I'd like to walk you through the surface of one protein, and what a small binder seemed to need in order to sit on it. The target was norphogenetic protein from Escherichia coli, or possibly one domain of it. Every structure and every binding outcome you'll hear about was predicted by computer; none was measured.

The target chain was this: MVAEGQKKVYPDLSIDLACGGYHGMRIEMKHGRNRLTPEQLVWMTRLTEAGYYCFEARSAAEAIKAITEYVCLD

The site combined one face of a helix with neighbouring strands and loops. The helix offered Ala60, Ile64, Lys65, Ile67, Thr68 and Val71. Beside it lay Asp12, Leu13, Ile15 and Met29 from the strands, and Lys8, Asp16, Leu17 and His31 from the loops. So picture a greasy middle, with charged and polar groups scattered around it.

The binder was a minibinder of 71 residues, built from three helices, and it started out as: RSPKFSKEDREALEKAREAAEKNKEAFKKALDQILKSAEEMEKEEDEEQVEVAKFLKEFAELMKEWIEEQQ

Co-folded model of the target and the binder:
Amino acid sequence: MVAEGQKKVYPDLSIDLACGGYHGMRIEMKHGRNRLTPEQLVWMTRLTEAGYYCFEARSAAEAIKAITEYVCLD
Amino acid sequence: RSPKFSKEDREALEKAREAAEKNKEAFKKALDQILKSAEEMEKEEDEEQVEVAKFLKEFAELMKEWIEEQQ
Repeated sequence: MVAEGQKKVYPDLSIDLACGGYHGMRIEMKHGRNRLTPEQLVWMTRLTEAGYYCFEARSAAEAIKAITEYVCLD
Repeated sequence: RSPKFSKEDREALEKAREAAEKNKEAFKKALDQILKSAEEMEKEEDEEQVEVAKFLKEFAELMKEWIEEQQ
């Protein structure tokens, strides 16, 4: 059961910089065994369809690597 | 009270510094957005999210300082 007080369904990190043909990046932070909720998946899909690079990161280091690679896209 | 940065984290940081020199302004904007997002994550009661937020803030602040020093 998701904690009753958790209302966030859109990604934790937002990068509003156009790189590699994308309008920006959206990153959802998951830890350990957690998976995207149905609501988070809907939001990630909508963002992907809107031209954002969506990434699911399981650690801060993983998120940093993804952002670094994203910014290096032309 | 362990350092948050592992050797793999330092290698990623070094590669980020080299890549960011090509897109310095874009990378600086990304770091500001990371900081803003991390401040929101720090307000959460979830301890794991708070720890992730602190790591992201440290990373972003170090990278911003490094970029400023390269000018």

In that starting model, binder Phe55, Leu56 and Phe59 on helix 3 pressed against target Ala60 and Ile64, with Leu56 also reaching Leu13. On helix 2, Phe27 lay against Val71, Ala30 against Ile15, and Ile34 against Ile67. Ala12 on helix 1 sat over Lys65. Around the edges, Glu44 formed a salt bridge with Lys8, and Glu48 hydrogen-bonded to His31. This was our first reference, the design every new variant had to beat.

The first variant carried two mutations, alanine 12 to valine on helix 1 and methionine 41 to glutamine on helix 2. Predicted binding was far weaker, so the reference stayed as it was. Before the change, Ala12 rested on target Lys65, while Met41 made only light contact with Asp12, Leu13 and Met29. Afterwards the model could not place the binder reliably, so there were no new contacts to interpret. Valine is bulkier than alanine and glutamine is more polar than methionine; either change may have hurt, and this pair can't tell us which.

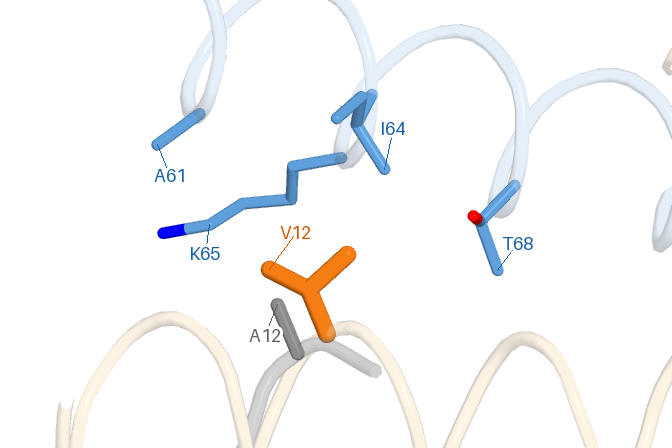
Close-up of alanine 12 to valine, with the old side chain in gray, the new one in orange, and target residues Ala61, Ile64, Lys65 and Thr68 in blue. The close-ups each come from a single predicted structure, whose polar contacts are dashed; the discussion ignores those that don't recur across predictions.

Next came a single mutation, also on helix 1: alanine 16 to asparagine. It was predicted to destabilize the complex severely, and it was not kept. Ala16 had only grazed target Thr68, yet with asparagine there the model again lost any dependable placement. A likely reason is that this spot had little room for a larger, polar side chain, although a lost pose can't show us the clash directly.

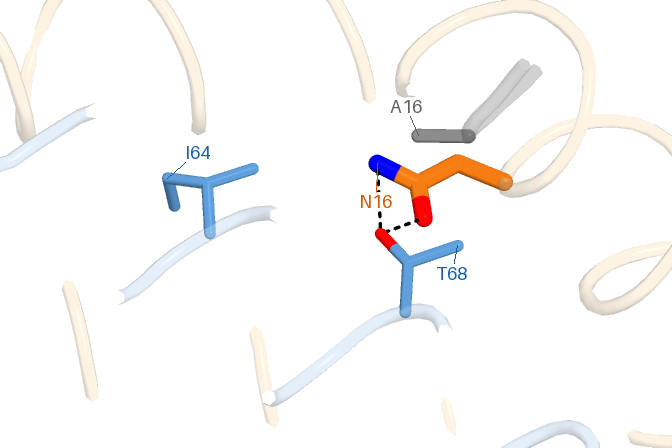
Close-up of alanine 16 to asparagine, with target residues Ile64 and Thr68.

The following variant paired serine 37 to aspartate, on helix 2, with valine 52 to threonine, on helix 3. Predicted binding was stronger, and both mutations went into the new reference. Asp37 kept the contact Ser37 had made with target Leu13, and its side chain added a hydrogen bond to the backbone of Ser14. Thr52 stayed against Met29, as Val52 had, and also touched His31 and Ala60. Nearby, binder Gln33 gained hydrogen bonds to Ser14 and Asp16, and Gln49 gained one to His31, while Glu44 lost its salt bridge with Lys8. My inference is that extra polar contacts, won without giving up the greasy ones, helped. The two mutations came together, so the credit has to be shared.

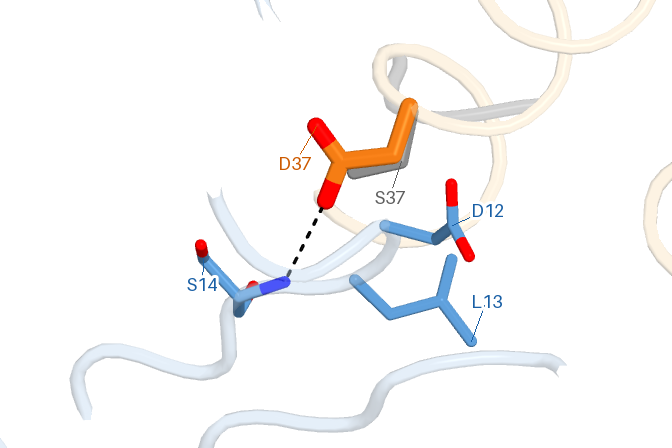
Close-up of serine 37 to aspartate, with target residues Asp12, Leu13 and Ser14.

On that reference, glutamate 8 was changed to leucine, near the start of helix 1. The modelled interaction was about as strong as before, and the mutation was not carried forward. Glu8 had made slight contact with target Ala61 and Lys65; Leu8 made no lasting contact at all. Elsewhere there was a trade. The salt bridge from binder Glu11 to Lys65 went, along with Ala12's contacts with Ile64 and Lys65, while Ala16 now met Thr68, Ala19 met Val71 and Ile34 met Ile15. Those gains and losses may simply have balanced.

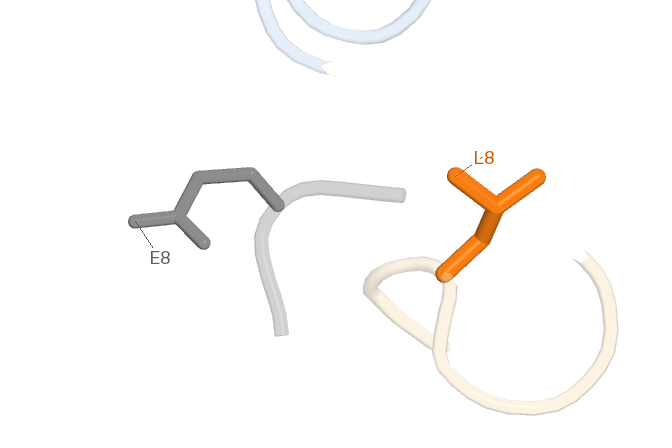
Close-up of glutamate 8 to leucine, with the old binder laid onto the new pose and no target residue near enough to be drawn.

Then we moved to the start of helix 2, with alanine 26 to phenylalanine. This was expected to reduce affinity, and alanine stayed. Ala26 had just brushed target Leu17. Phe26 did find a partner, settling against Cys19, but helix 1 lost its Glu11 salt bridge with Lys65 and Ala12's contacts with Ile64 and Lys65. The large aromatic ring may have gained its own contact at the expense of helix 1.

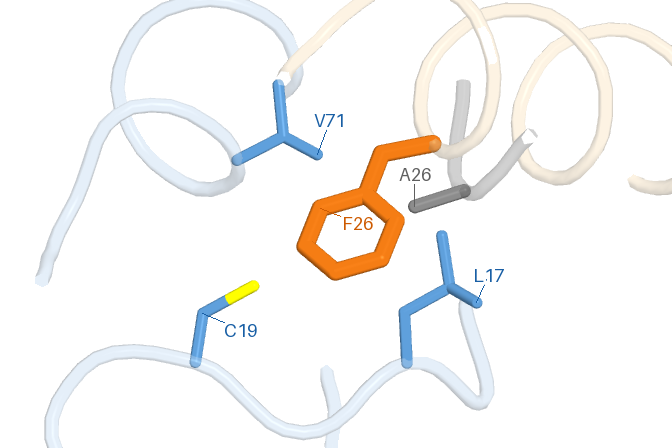
Close-up of alanine 26 to phenylalanine, with target residues Leu17, Cys19 and Val71.

Phenylalanine 59 to proline, on helix 3, was the next mutation. The complex was predicted to be much less stable, and the reference did not change. Phe59 had been lying against target Ile64, in the greasy middle of the site. With proline the model gave no trustworthy pose. Proline takes away the large aromatic side chain and also tends to disrupt a helix, so this variant alone leaves two explanations open.

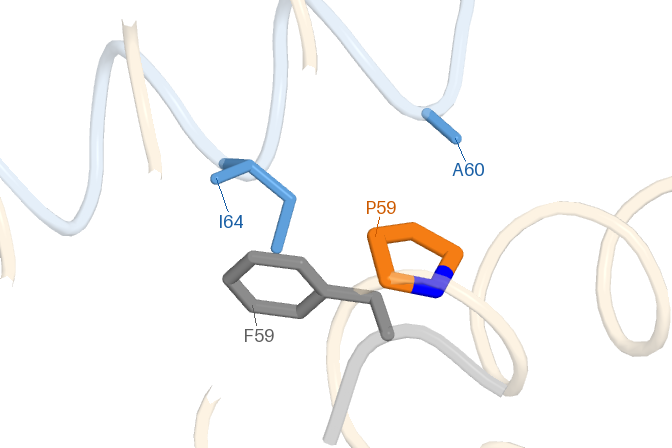
Close-up of phenylalanine 59 to proline, with target residues Ala60 and Ile64.

The same residue was then mutated differently: phenylalanine 59 to valine. Here too, predicted binding was far weaker, and Phe59 remained. Valine is greasy and doesn't break a helix the way proline does, but once more the binder could not be placed with confidence. Taken together, the two variants suggest that what mattered was the size of the phenylalanine facing Ile64; being hydrophobic was not enough.

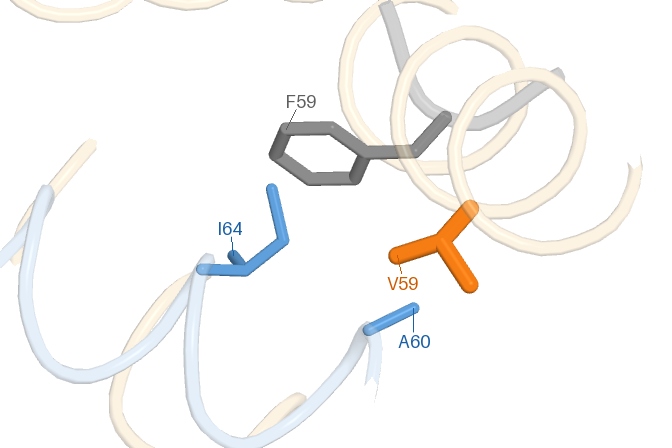
Close-up of phenylalanine 59 to valine, with target residues Ala60 and Ile64.

Back at position 26, the mutation was alanine 26 to arginine. It was predicted to stabilize the complex, and Arg26 joined the reference. Where Ala26 had only skimmed Leu17, Arg26 lay along target Cys19 and Val71, and its side chain hydrogen-bonded to the backbone of Val71 and Leu73. The one loss was Ala19's contact with Thr68. Arginine is long and polar at its tip, so it could probably do what phenylalanine could not: touch greasy neighbours and satisfy exposed backbone groups as well.

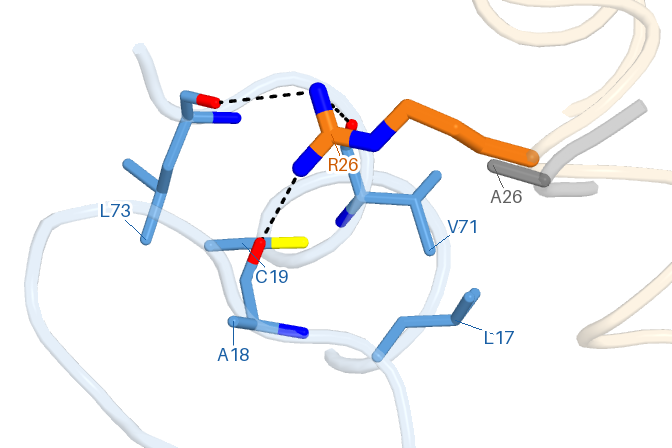
Close-up of alanine 26 to arginine, with target residues Leu17, Ala18, Cys19, Val71 and Leu73.

Alanine 16 was tested again, this time as alanine 16 to glutamate. The modelled interaction became far weaker, and alanine was retained. Glu16 held no lasting contact with the target, and its neighbours suffered: binder Glu8 lost Ala61, and Ala12 lost both Ala61 and Ile64. That fits the asparagine result, since both replacements were larger and more polar than alanine.

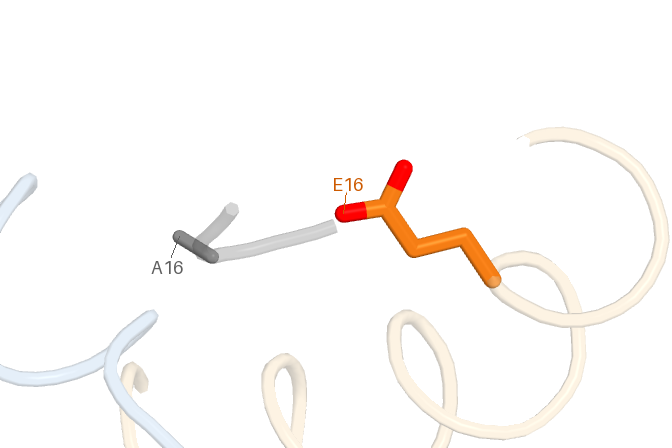
Close-up of alanine 16 to glutamate, with the old binder laid onto the new pose and no target residue near enough to be drawn.

On helix 3, the next variant had glutamate 48 to asparagine. Predicted binding hardly moved, and Glu48 stayed in the reference. Both side chains rested against target His31, and binder Lys15 picked up a salt bridge with Glu69 some way off. Because the contact with His31 survived the swap, the charge on glutamate was probably not essential there.

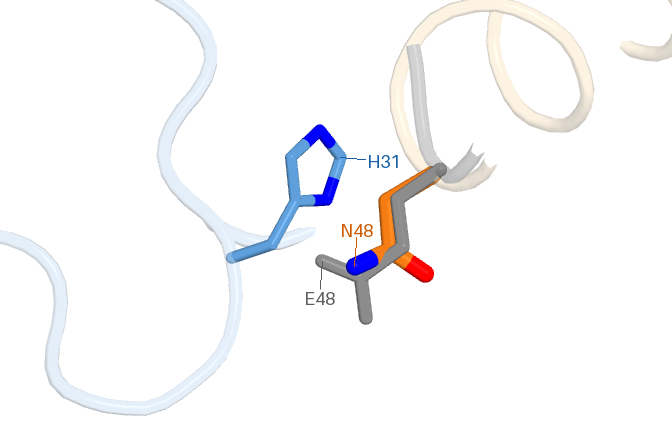
Close-up of glutamate 48 to asparagine, with target residue His31.

Two mutations came together after that: glutamate 14 to arginine on helix 1, and arginine 26 back to alanine on helix 2. The variant was predicted to bind more weakly, so neither was kept. Residue 14 had no steady contact with the target in either form. Ala26, however, gave up the contacts with Cys19 and Val71 and the hydrogen bonds to the backbone of Val71 and Leu73, returning to a light touch on Leu17. Losing those bonds is the likelier cause, though a contribution from Arg14 can't be ruled out.

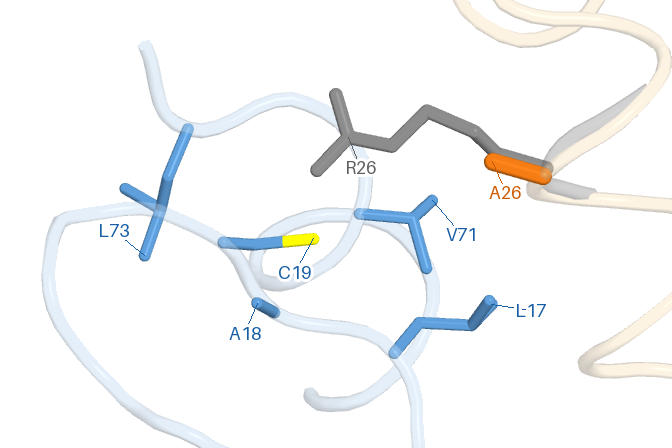
Close-up of arginine 26 to alanine, with target residues Leu17, Ala18, Cys19, Val71 and Leu73.

Position 26 was then mutated by itself, arginine 26 to glycine. This too was expected to reduce affinity, and Arg26 stayed. Gly26, with no side chain to offer, only brushed Leu17 and lost all that arginine had held. Gln33 now touched Ser14 and Ile34 touched Ile15, but on helix 1 Glu8 lost Ala61, and Ala12 lost Ala61 and Ile64. The new contacts evidently did not make up for the missing arginine.

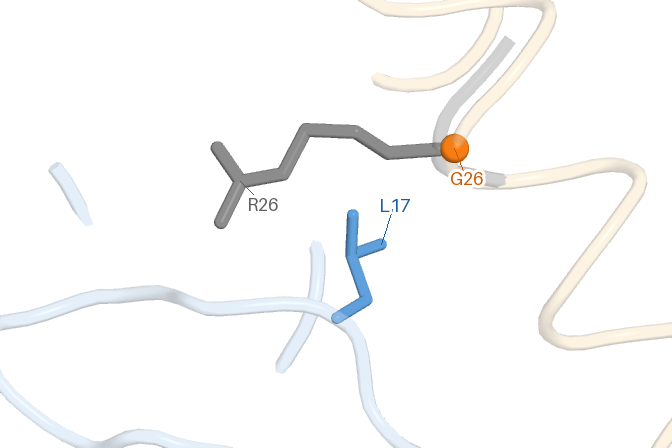
Close-up of arginine 26 to glycine, with the old binder laid onto the new pose and target residue Leu17.

One residue along helix 2, phenylalanine 27 was mutated to methionine. Predicted binding was stronger, and Met27 entered the reference. Phe27 had sat against target Val71; Met27 sat against Thr68 instead. Asn23 gained a contact with Cys72, while Gln33 lost its hydrogen bonds to Ser14 and Asp16. On a simple count, then, the contacts don't explain the gain. Perhaps the slimmer, more flexible methionine fitted better, but that is a tentative reading.

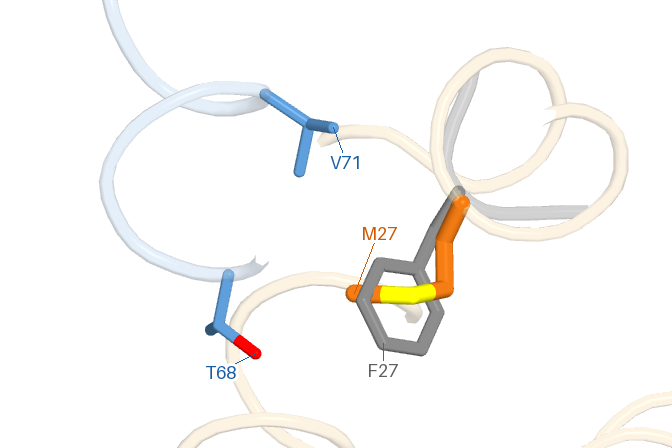
Close-up of phenylalanine 27 to methionine, with target residues Thr68 and Val71.

The next variant joined glutamate 11 to aspartate, on helix 1, with arginine 26 to phenylalanine. The pair was predicted to destabilize the complex, and the reference held. Asp11 kept the salt bridge with target Lys65. Phe26 lay against Leu17 and Cys19 but lost Val71 and both backbone hydrogen bonds. An aromatic ring can't replace those bonds, which probably accounts for much of the drop, although the shorter Asp11 was never tested alone.

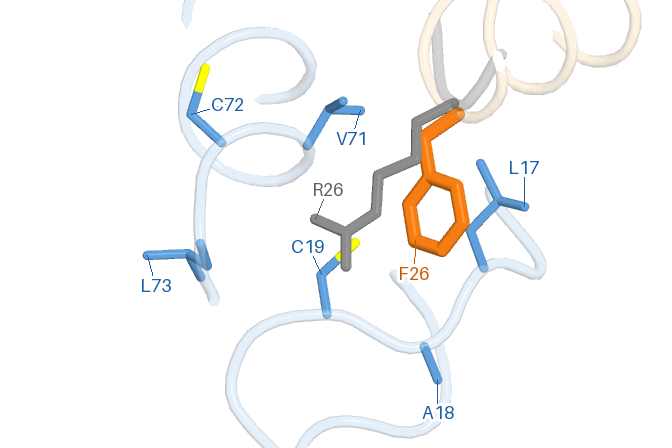
Close-up of arginine 26 to phenylalanine, with target residues Leu17, Ala18, Cys19, Val71, Cys72 and Leu73.

Lysine 54 to alanine, on helix 3, followed. The modelled interaction was essentially unchanged, and Lys54 remained. Neither side chain had a steady contact with the target. Gln33 regained a hydrogen bond to Asp16 and Asn23 lost Cys72, small shifts that seem to have made little difference. The position probably lay outside the working interface.

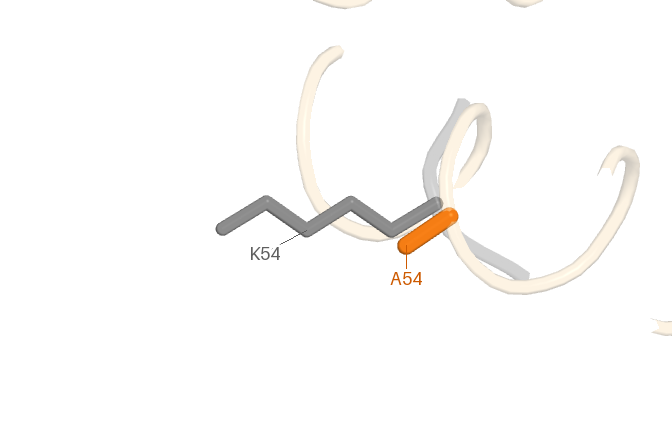
Close-up of lysine 54 to alanine, with no target residue near enough to be drawn.

In the loop between helices 2 and 3, glutamate 44 was mutated to tryptophan. Predicted binding was weaker, and glutamate was kept. Glu44 had sat close to target Asp12, two like charges that should repel mildly, so removing one might sound helpful. Trp44 did lie against Asp12, but Gln49 lost its contact with His31. A large aromatic residue beside a charged one was perhaps a poor exchange.

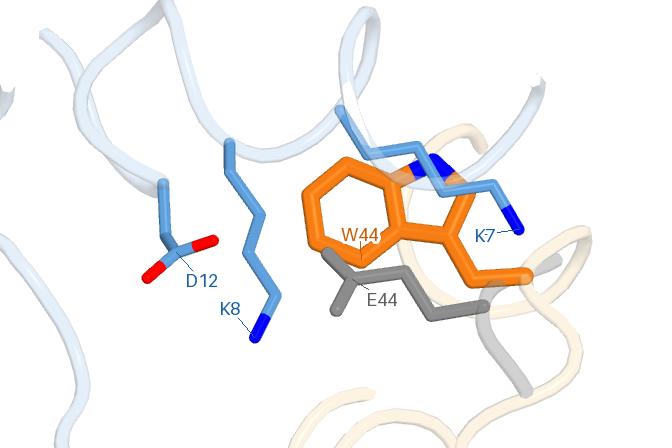
Close-up of glutamate 44 to tryptophan, with target residues Lys7, Lys8 and Asp12.

That left the reference with Met27 as the best design overall. It differed from the start by four mutations: alanine 26 to arginine, phenylalanine 27 to methionine, serine 37 to aspartate and valine 52 to threonine. Its predicted binding was far stronger than the starting design's, and its modelled interface was a confident one.

The best design read: RSPKFSKEDREALEKAREAAEKNKERMKKALDQILKDAEEMEKEEDEEQVETAKFLKEFAELMKEWIEEQQ

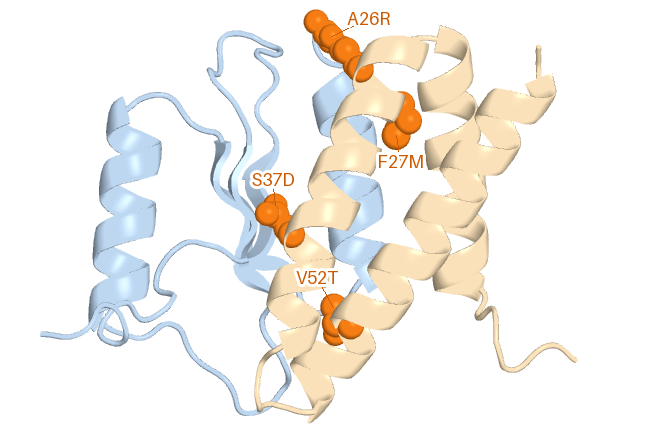
The whole final complex, with the target in pale blue, the binder in pale orange, and the side chains that differ from the start shown as orange spheres.

So what did this target want from a binder? The predictions favored a greasy core on helix 3, where Phe55, Leu56 and Phe59 covered Ala60 and Ile64. Of these only Phe59 was tested, and it needed to stay large and aromatic; neither valine nor proline would do. On helix 1 they favored a small residue at position 16, where asparagine and glutamate were both very costly. Alanine at 12 looked worth keeping too, though its valine variant also changed Met41.

At position 26 they favored arginine, long enough to touch Cys19 and Val71 and polar enough to hydrogen-bond to the backbone of Val71 and Leu73; alanine, glycine and phenylalanine all fell short. Methionine was preferred to phenylalanine at 27, for reasons the contacts leave unclear. Aspartate at 37, near Leu13 and Ser14, and threonine at 52, near Met29 and His31, were favored as a pair. Positions 8, 48 and 54 tolerated the one change each was given. What the predictions advised against was bulk or polarity at Ala16, a smaller residue at Phe59, and a big aromatic at position 26 or 44 merely to fill space.